Nanobody mutations against an FCP1 homology domain

The target is an FCP1 homology domain-containing protein from Comamonadaceae, possibly a single domain of it: MDTHQQPVWQAYPVQVLFIDFDGVLHPEFCHESQHFMHRDSFEAILRAFPKMDVVISSTWRLKRQLPELKALFSEDVAERVIGLTPLYAELENIPDRLVGYEREAECLAWLQRHDRASQSWLALDDRSWNFRPFNRNVFLLDGHVGLDANAAGGLLARLSQSC

The starting binder is a nanobody (VHH): EVQLVESGGGLVQPGGSLRLSCAASGGTSDGYIMGWFRQAPGKEREFVAAIIMGSGITAYADSVKGRFTISADNSKNTAYLQMNSLKPEDTAVYYCAKVGSDGSLDWGQGTLVTVSS

Predicted complex (target, then binder):
Amino acid sequence: MDTHQQPVWQAYPVQVLFIDFDGVLHPEFCHESQHFMHRDSFEAILRAFPKMDVVISSTWRLKRQLPELKALFSEDVAERVIGLTPLYAELENIPDRLVGYEREAECLAWLQRHDRASQSWLALDDRSWNFRPFNRNVFLLDGHVGLDANAAGGLLARLSQSC
Amino acid sequence: EVQLVESGGGLVQPGGSLRLSCAASGGTSDGYIMGWFRQAPGKEREFVAAIIMGSGITAYADSVKGRFTISADNSKNTAYLQMNSLKPEDTAVYYCAKVGSDGSLDWGQGTLVTVSS
């Protein structure tokens, strides 16, 4: 009888990762030739956390379906992109404390709909006003650069430390 | 089969330095991320440092920032952990880890670092 547990990079303090694209995977307002310039760094980090699922929160979901958005990633990462957040305008019964915090409300609605509200989650985003002040579930990036080397190191450290 | 060859542990006085090495060989996947975790007696394994091999992006636990430096020699598929200003609380077994390009995770056997007067 095999009682071995496979070791993992770390305990999984984050089970769902919500990702924006603009200001995250590339700088906000960059030329289209620079789109997804940080994809390789993101994918390398994600591969260190094999049980973390990815959900797209980007406005790119307004004009593209999930299969098209998954195709922007390497094949193995694409299989871990499991959904899109719902649109704020289509949400019902938004708690008063979340009114106006559109991205946060979208992320929480996705978690509720998928029976994952008790799971740890993190959002990668460059727009602090979309989340309540002092929200510990957002990793804020500088949208002028996105997930550059400094930010990628910070994210990897954040995900590697069971906080 | 991937093999991680660890070296560099030992006994050192507080304030001293050690350098750990972890060389990856064998198997079917390249190393994308290499790093170290450590486990002190009676504690859970905790993250120490990591490096993304091609790009050189580094990450550190808060407890070691400014004292430890991770680096890589991509031609040797080897990562190094320079540990300076060592403290008794750094005493632990240090485990090298590698995540391959296919997402596979491999661990070394561990090397003991003892910081004691």

The site has three parts: the target loop P7 to W9, a helix carrying I45, R47 and A48, and a helical stretch from A152 to S160. Numbering is sequential along each chain and follows no antibody scheme. All structures and binding effects here are computed, not measured. Each trial mutates the parent sequence, meaning the best binder so far.

1. Binder L105, in CDR3, lies against target V8 and W9. What does L105R do? Result: Predicted binding is essentially unchanged, and the parent sequence stays. Arginine keeps W9 but leaves V8. Elsewhere, binder F47 gains target Q161 and binder A50 loses W9, so gains and losses may cancel.

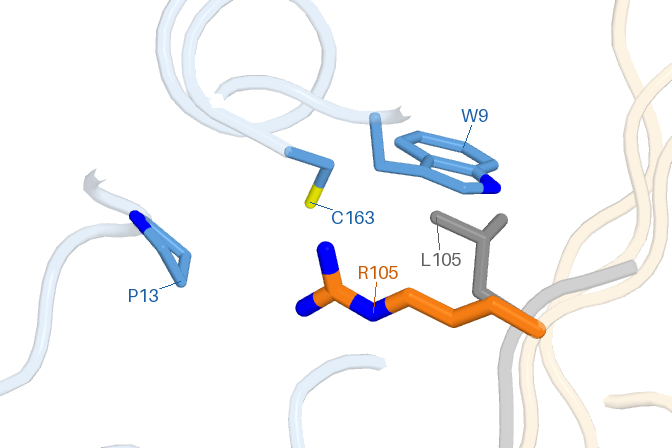
L105R near target W9, P13 and C163, with the old binder overlaid on the new pose (old side chain gray, new one orange, target residues blue). Here and below, any dashes link polar atoms that lie close in one sampled model; the discussion ignores those that don't recur across predictions.

2. Binder I57, in CDR2, touches target A149 and A152. How does I57R compare? Result: It underperforms badly in silico and is dropped. No reliable binding arrangement emerges, so the reason is an inference: a long, charged side chain probably suits this nonpolar patch poorly.

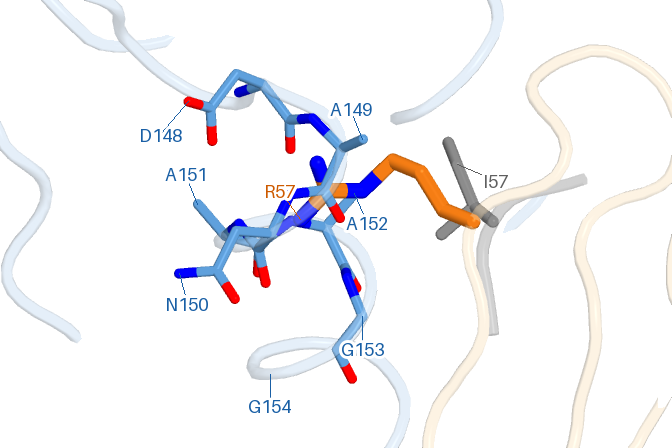
I57R overlaid on the parent pose, near target A149, A152 and G153.

3. Binder A59, also in CDR2, rests on target G153, L156 and A157. What follows from A59T? Result: Predicted binding is much weaker, so alanine stays. The variant cannot be placed with confidence. Threonine's branched side chain may need more room than this close approach to the helix allows.

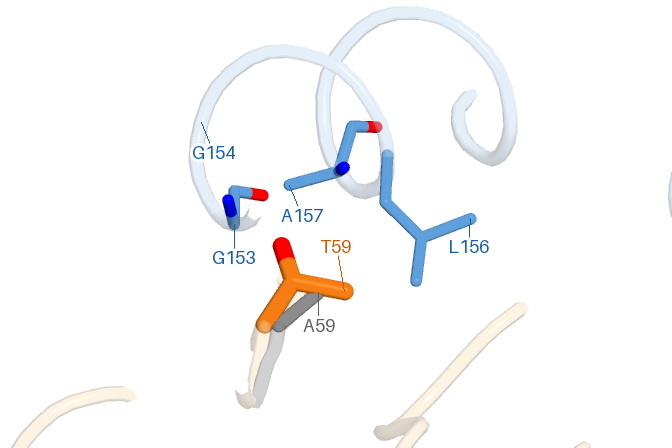
A59T overlaid on the parent pose, beside target G153, L156 and A157.

4. Binder I52, in CDR2, meets target I45. What is the effect of I52N? Result: The variant comes out far behind in the prediction and is discarded. Its position on the target is uncertain, but a polar amide is plausibly a poor partner for a hydrocarbon side chain.

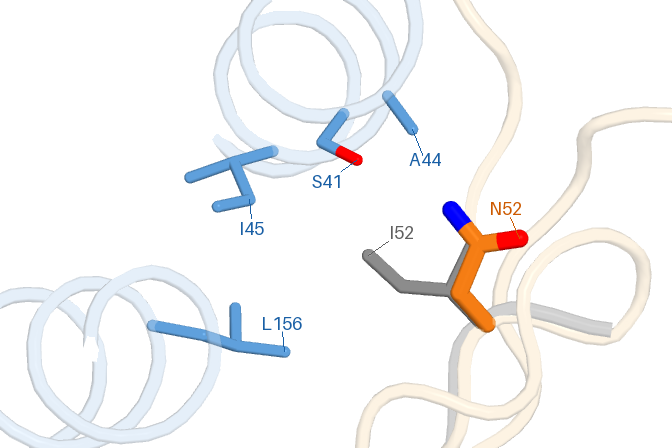
I52N overlaid on the parent pose, near target A44, I45 and L156.

5. How does I52M fare, with a flexible nonpolar chain replacing the isoleucine that touches target I45? Result: It is predicted to destabilize the complex greatly and is not kept. There is no dependable pose to inspect. Hydrophobicity alone seems insufficient here, and isoleucine's compact, branched shape may matter too.

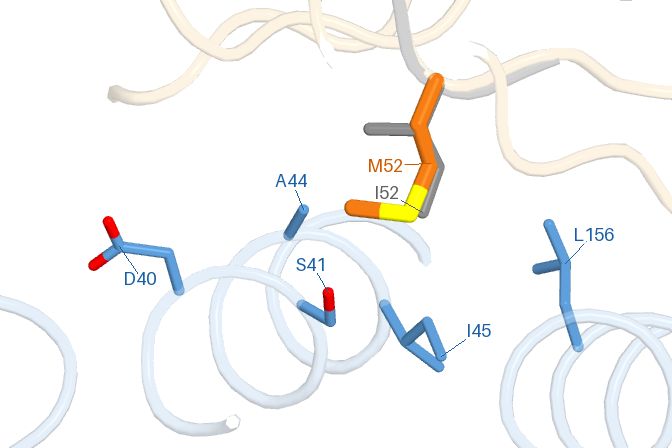
I52M overlaid on the parent pose, with target S41, A44, I45 and L156.

6. What happens when I52W puts a large aromatic ring at that same contact with target I45? Result: Predicted binding is sharply reduced, and isoleucine remains. Again the binder has no clear placement. The ring may be too bulky, and the three substitutions together suggest a need for both nonpolar character and a particular shape.

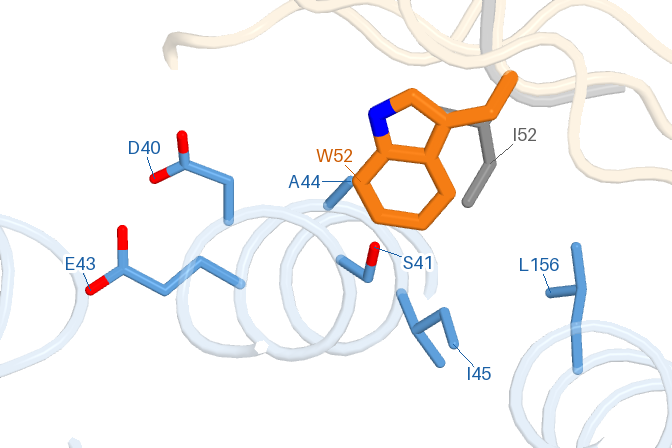
I52W overlaid on the parent pose, among target S41, E43, A44, I45 and L156.

7. Binder I33, in CDR1, contacts target W9. What does I33P do? Result: It outperforms the parent sequence in silico and is carried forward. Proline touches target A48 as well as W9, while binder framework residues R45 and F47 gain target V8 and Q161, respectively. A more compact residue may let the nanobody settle more fully against the site.

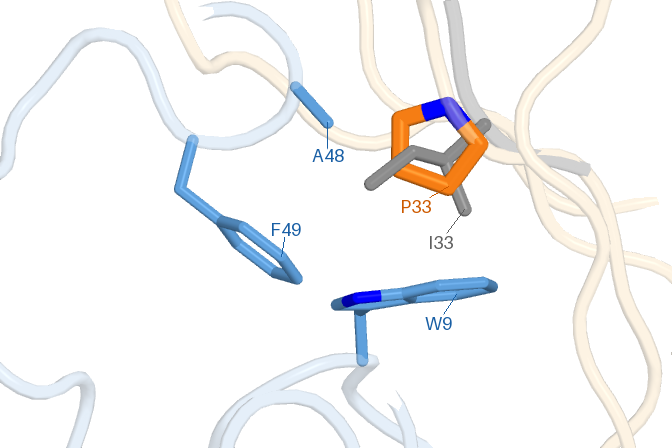
I33P near target W9, A48 and F49, with the old binder overlaid on the new pose.

8. In the parent sequence, now carrying I33P, binder L105 touches target W9. How does L105T compare? Result: Predicted binding is improved, and the parent sequence becomes I33P+L105T. Threonine lies against target V8 and W9 and forms a hydrogen bond to the W9 backbone. Binder R45 loses its packing and backbone hydrogen bond with V8, and binder Y95 leaves target P7. The new bond, from a short side chain that can also pack, probably outweighs those losses.

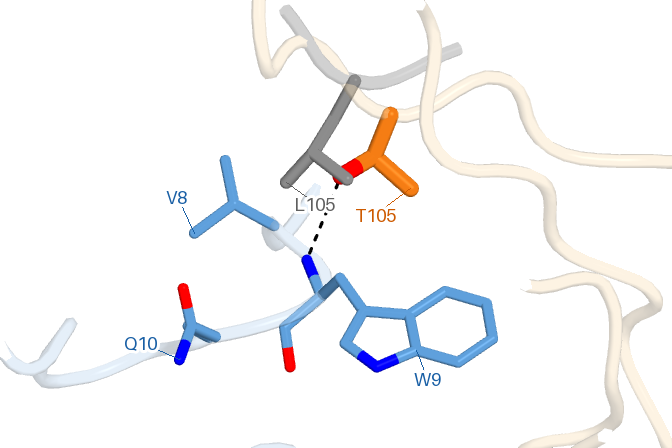
L105T beside target V8, W9 and Q10.

9. Binder I57 now reaches both target helices, at S41, I45, A152 and L156. What comes of I57M? Result: The two designs come out about level in the prediction, so isoleucine stays. Methionine meets the same residues, and binder Y32 picks up target R47. This position seems to accept another nonpolar shape more readily than it did a charge.

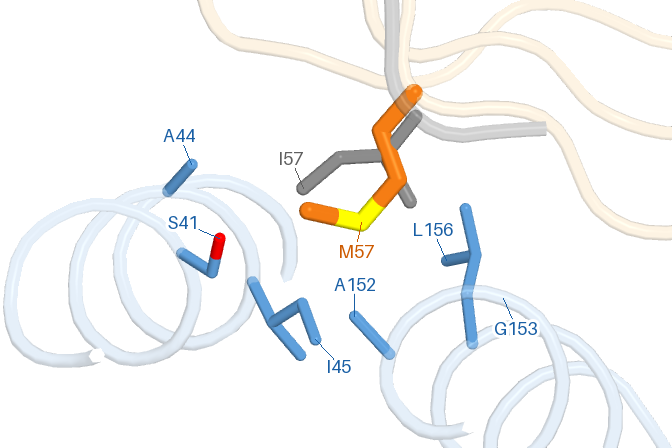
I57M among target S41, I45, A152 and L156.

10. Binder A59 currently sits against target L156 and A157. What is the effect of A59P? Result: The variant underperforms by a wide margin in silico and is set aside. Proline keeps those partners and adds target G153, while binder I52 trades target A48 for A44. These contacts do not explain the loss. Proline may crowd the helix or strain the binder's backbone.

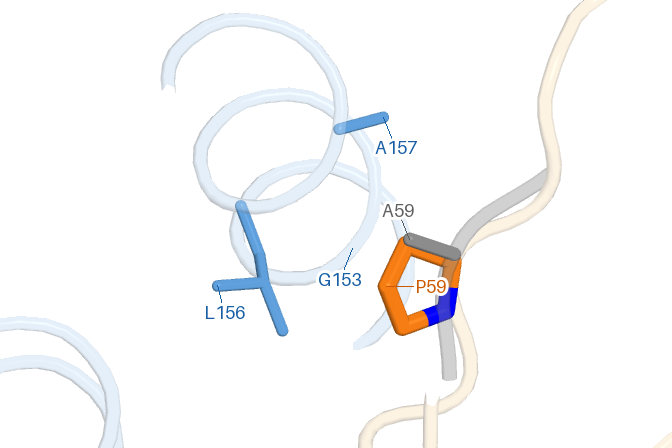
A59P beside target G153, L156 and A157.

11. Binder G35, in CDR1, only grazes target W9. How does G35A fare? Result: Predicted binding is weaker, and glycine is retained. The added methyl group does pack against W9, so a new contact is not necessarily a gain. It may intrude on space that the tryptophan ring needs.

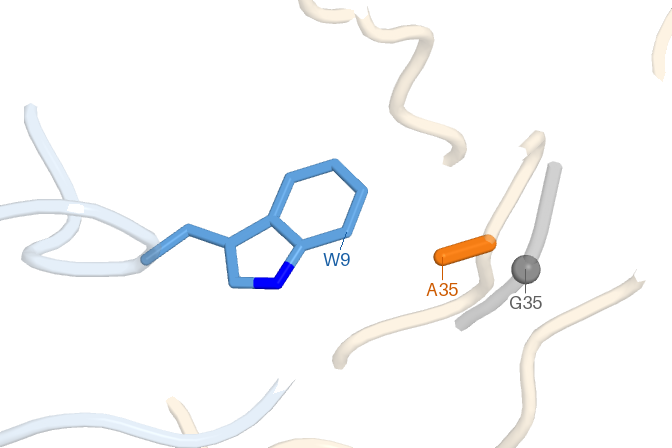
G35A next to target W9.

12. Binder G31, in CDR1, makes glancing contact with target A44, R47 and A48. What does G31N change? Result: Predicted binding is about the same, and the mutation is not adopted. Asparagine merely brushes A44. Binder Y32 gains target R47, while binder I52 and T105 lose their packing with target A48 and W9, respectively. Position 31 is probably too peripheral to matter much.

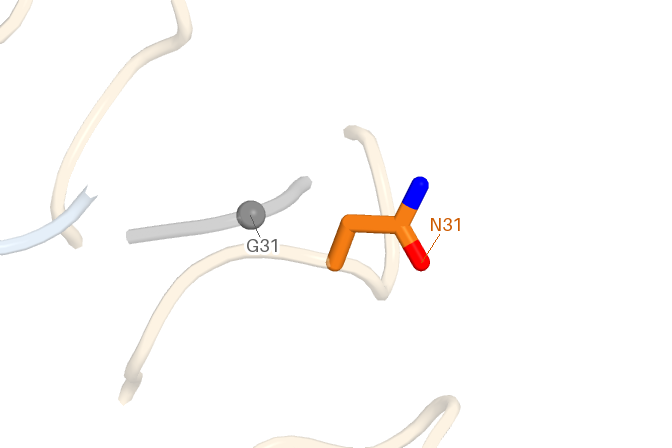
G31N, with no target residue near enough to be drawn.

13. What does A59I do in place of the alanine lying on target L156 and A157? Result: It comes out far behind in the prediction and is dropped. No trustworthy pose is found. Isoleucine is nonpolar like this patch, so its bulk is the likelier problem.

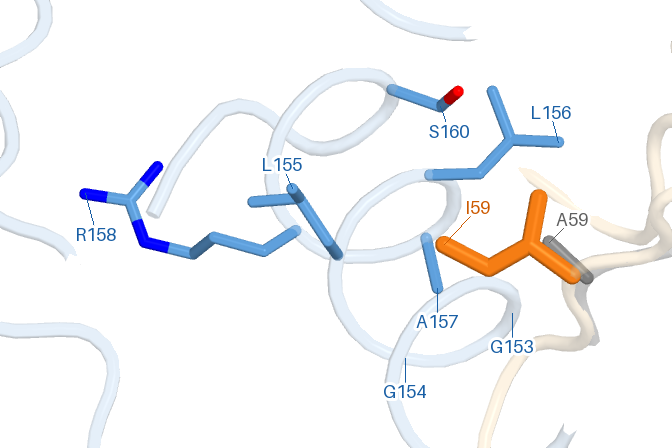
A59I overlaid on the parent pose, along target G153, L156, A157 and S160.

14. Binder P33 contacts target W9 and A48. What happens when P33G removes its side chain? Result: Predicted binding is roughly unchanged, so proline stays. Glycine hardly reaches either residue, and binder A50 gains target L156. This suggests that I33P helped more by removing isoleucine's bulk than through proline's own contacts or rigidity.

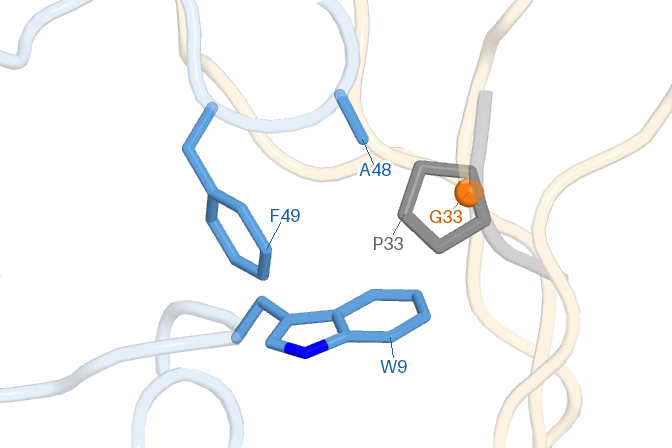
P33G near target W9, A48 and F49.

15. Binder V99, in CDR3, leans on target W9. How does V99N compare? Result: It is predicted to stabilize the complex and joins I33P+L105T in the parent sequence. Asparagine keeps the W9 contact and adds a hydrogen bond to the backbone of target A48, although binder R45 loses contact with target P7. The amide probably helps by anchoring CDR3 to the end of the helix without giving up the tryptophan.

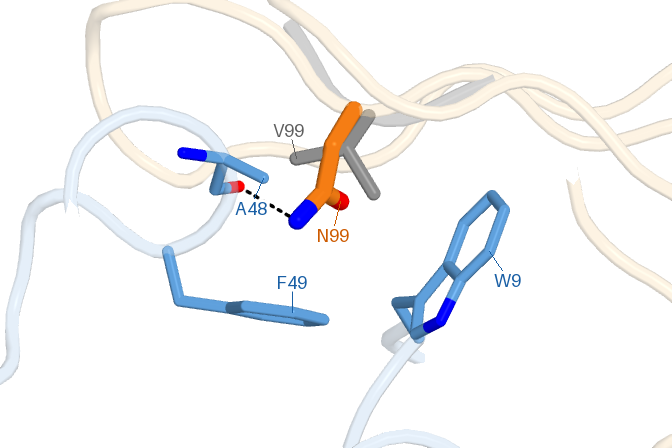
V99N with target W9, A48 and F49.

16. What follows from P33S, which swaps the proline touching target W9 and A48 for a small polar residue? Result: The variant performs about equally in silico, and proline is kept. The binder shifts, leaving serine only faintly in touch with A48. Binder A50, A97 and N99 stop packing against W9. In exchange, binder R45 meets W9 and hydrogen-bonds to the backbone of target C163, and binder A59 reaches target G153. These changes may offset one another, consistent with position 33 accepting several small residues.

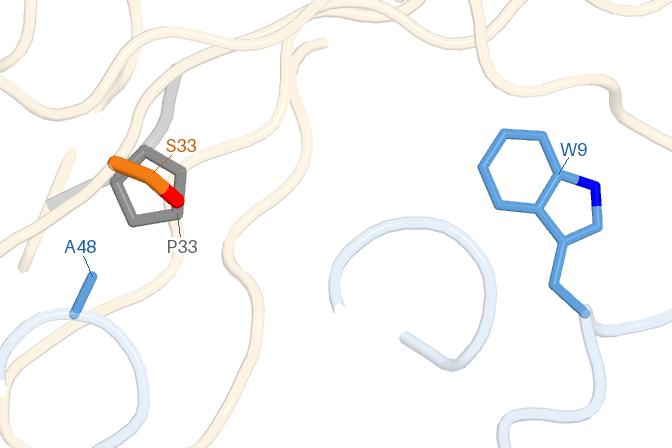
P33S beside target W9 and A48.

17. How does A59M fare, with a long, unbranched side chain replacing the alanine against target L156 and A157? Result: Predicted binding is greatly reduced, so alanine remains. The variant's placement is uncertain. Flexibility apparently cannot make up for size, since every replacement tried here is larger than alanine and falls far behind.

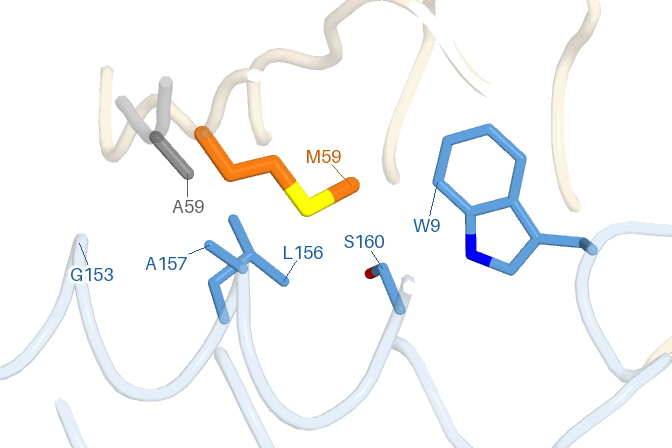
A59M overlaid on the parent pose, near target W9, G153, L156, A157 and S160.

The best design overall is I33P+V99N+L105T, which has a confidently modelled interface and far outperforms the starting binder in silico: EVQLVESGGGLVQPGGSLRLSCAASGGTSDGYPMGWFRQAPGKEREFVAAIIMGSGITAYADSVKGRFTISADNSKNTAYLQMNSLKPEDTAVYYCAKNGSDGSTDWGQGTLVTVSS

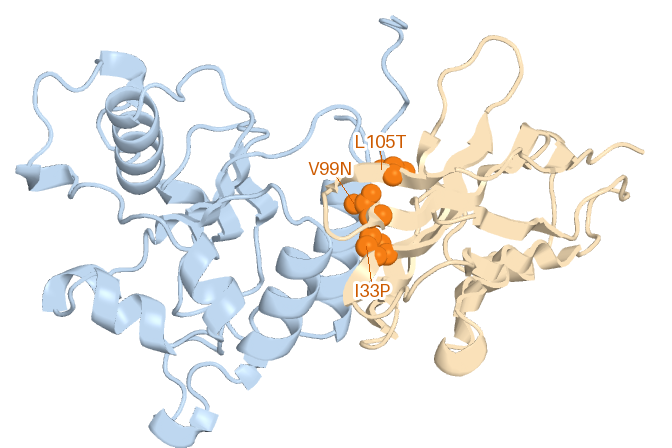
The whole final complex, with the target pale blue, the binder pale orange and the side chains of I33P+V99N+L105T as orange spheres.

The predictions favor a binder that surrounds target W9 without crowding it. Binder P33, F37, A50, A97, N99 and T105 all meet this tryptophan, while binder W107 covers target P7 and V8 and hydrogen-bonds to the P7 backbone. Glycine is preferred to alanine at binder position 35. Position 33 favors a small residue, with proline, glycine and serine performing similarly.

Short polar side chains are favored where they can reach the target's backbone: asparagine at binder position 99 for target A48, and threonine at 105 for target W9.

Against the helices, the predictions favor closely fitted nonpolar residues. Binder position 52 prefers isoleucine against target I45, A48 and L156, position 57 takes isoleucine or methionine, and position 59 prefers alanine against target L156 and A157. Binder F47, never varied, covers target A157, S160 and Q161. The changes to avoid, given their large predicted cost, are arginine at 57, a polar, longer or bulkier replacement at 52, and side chains larger than alanine at 59.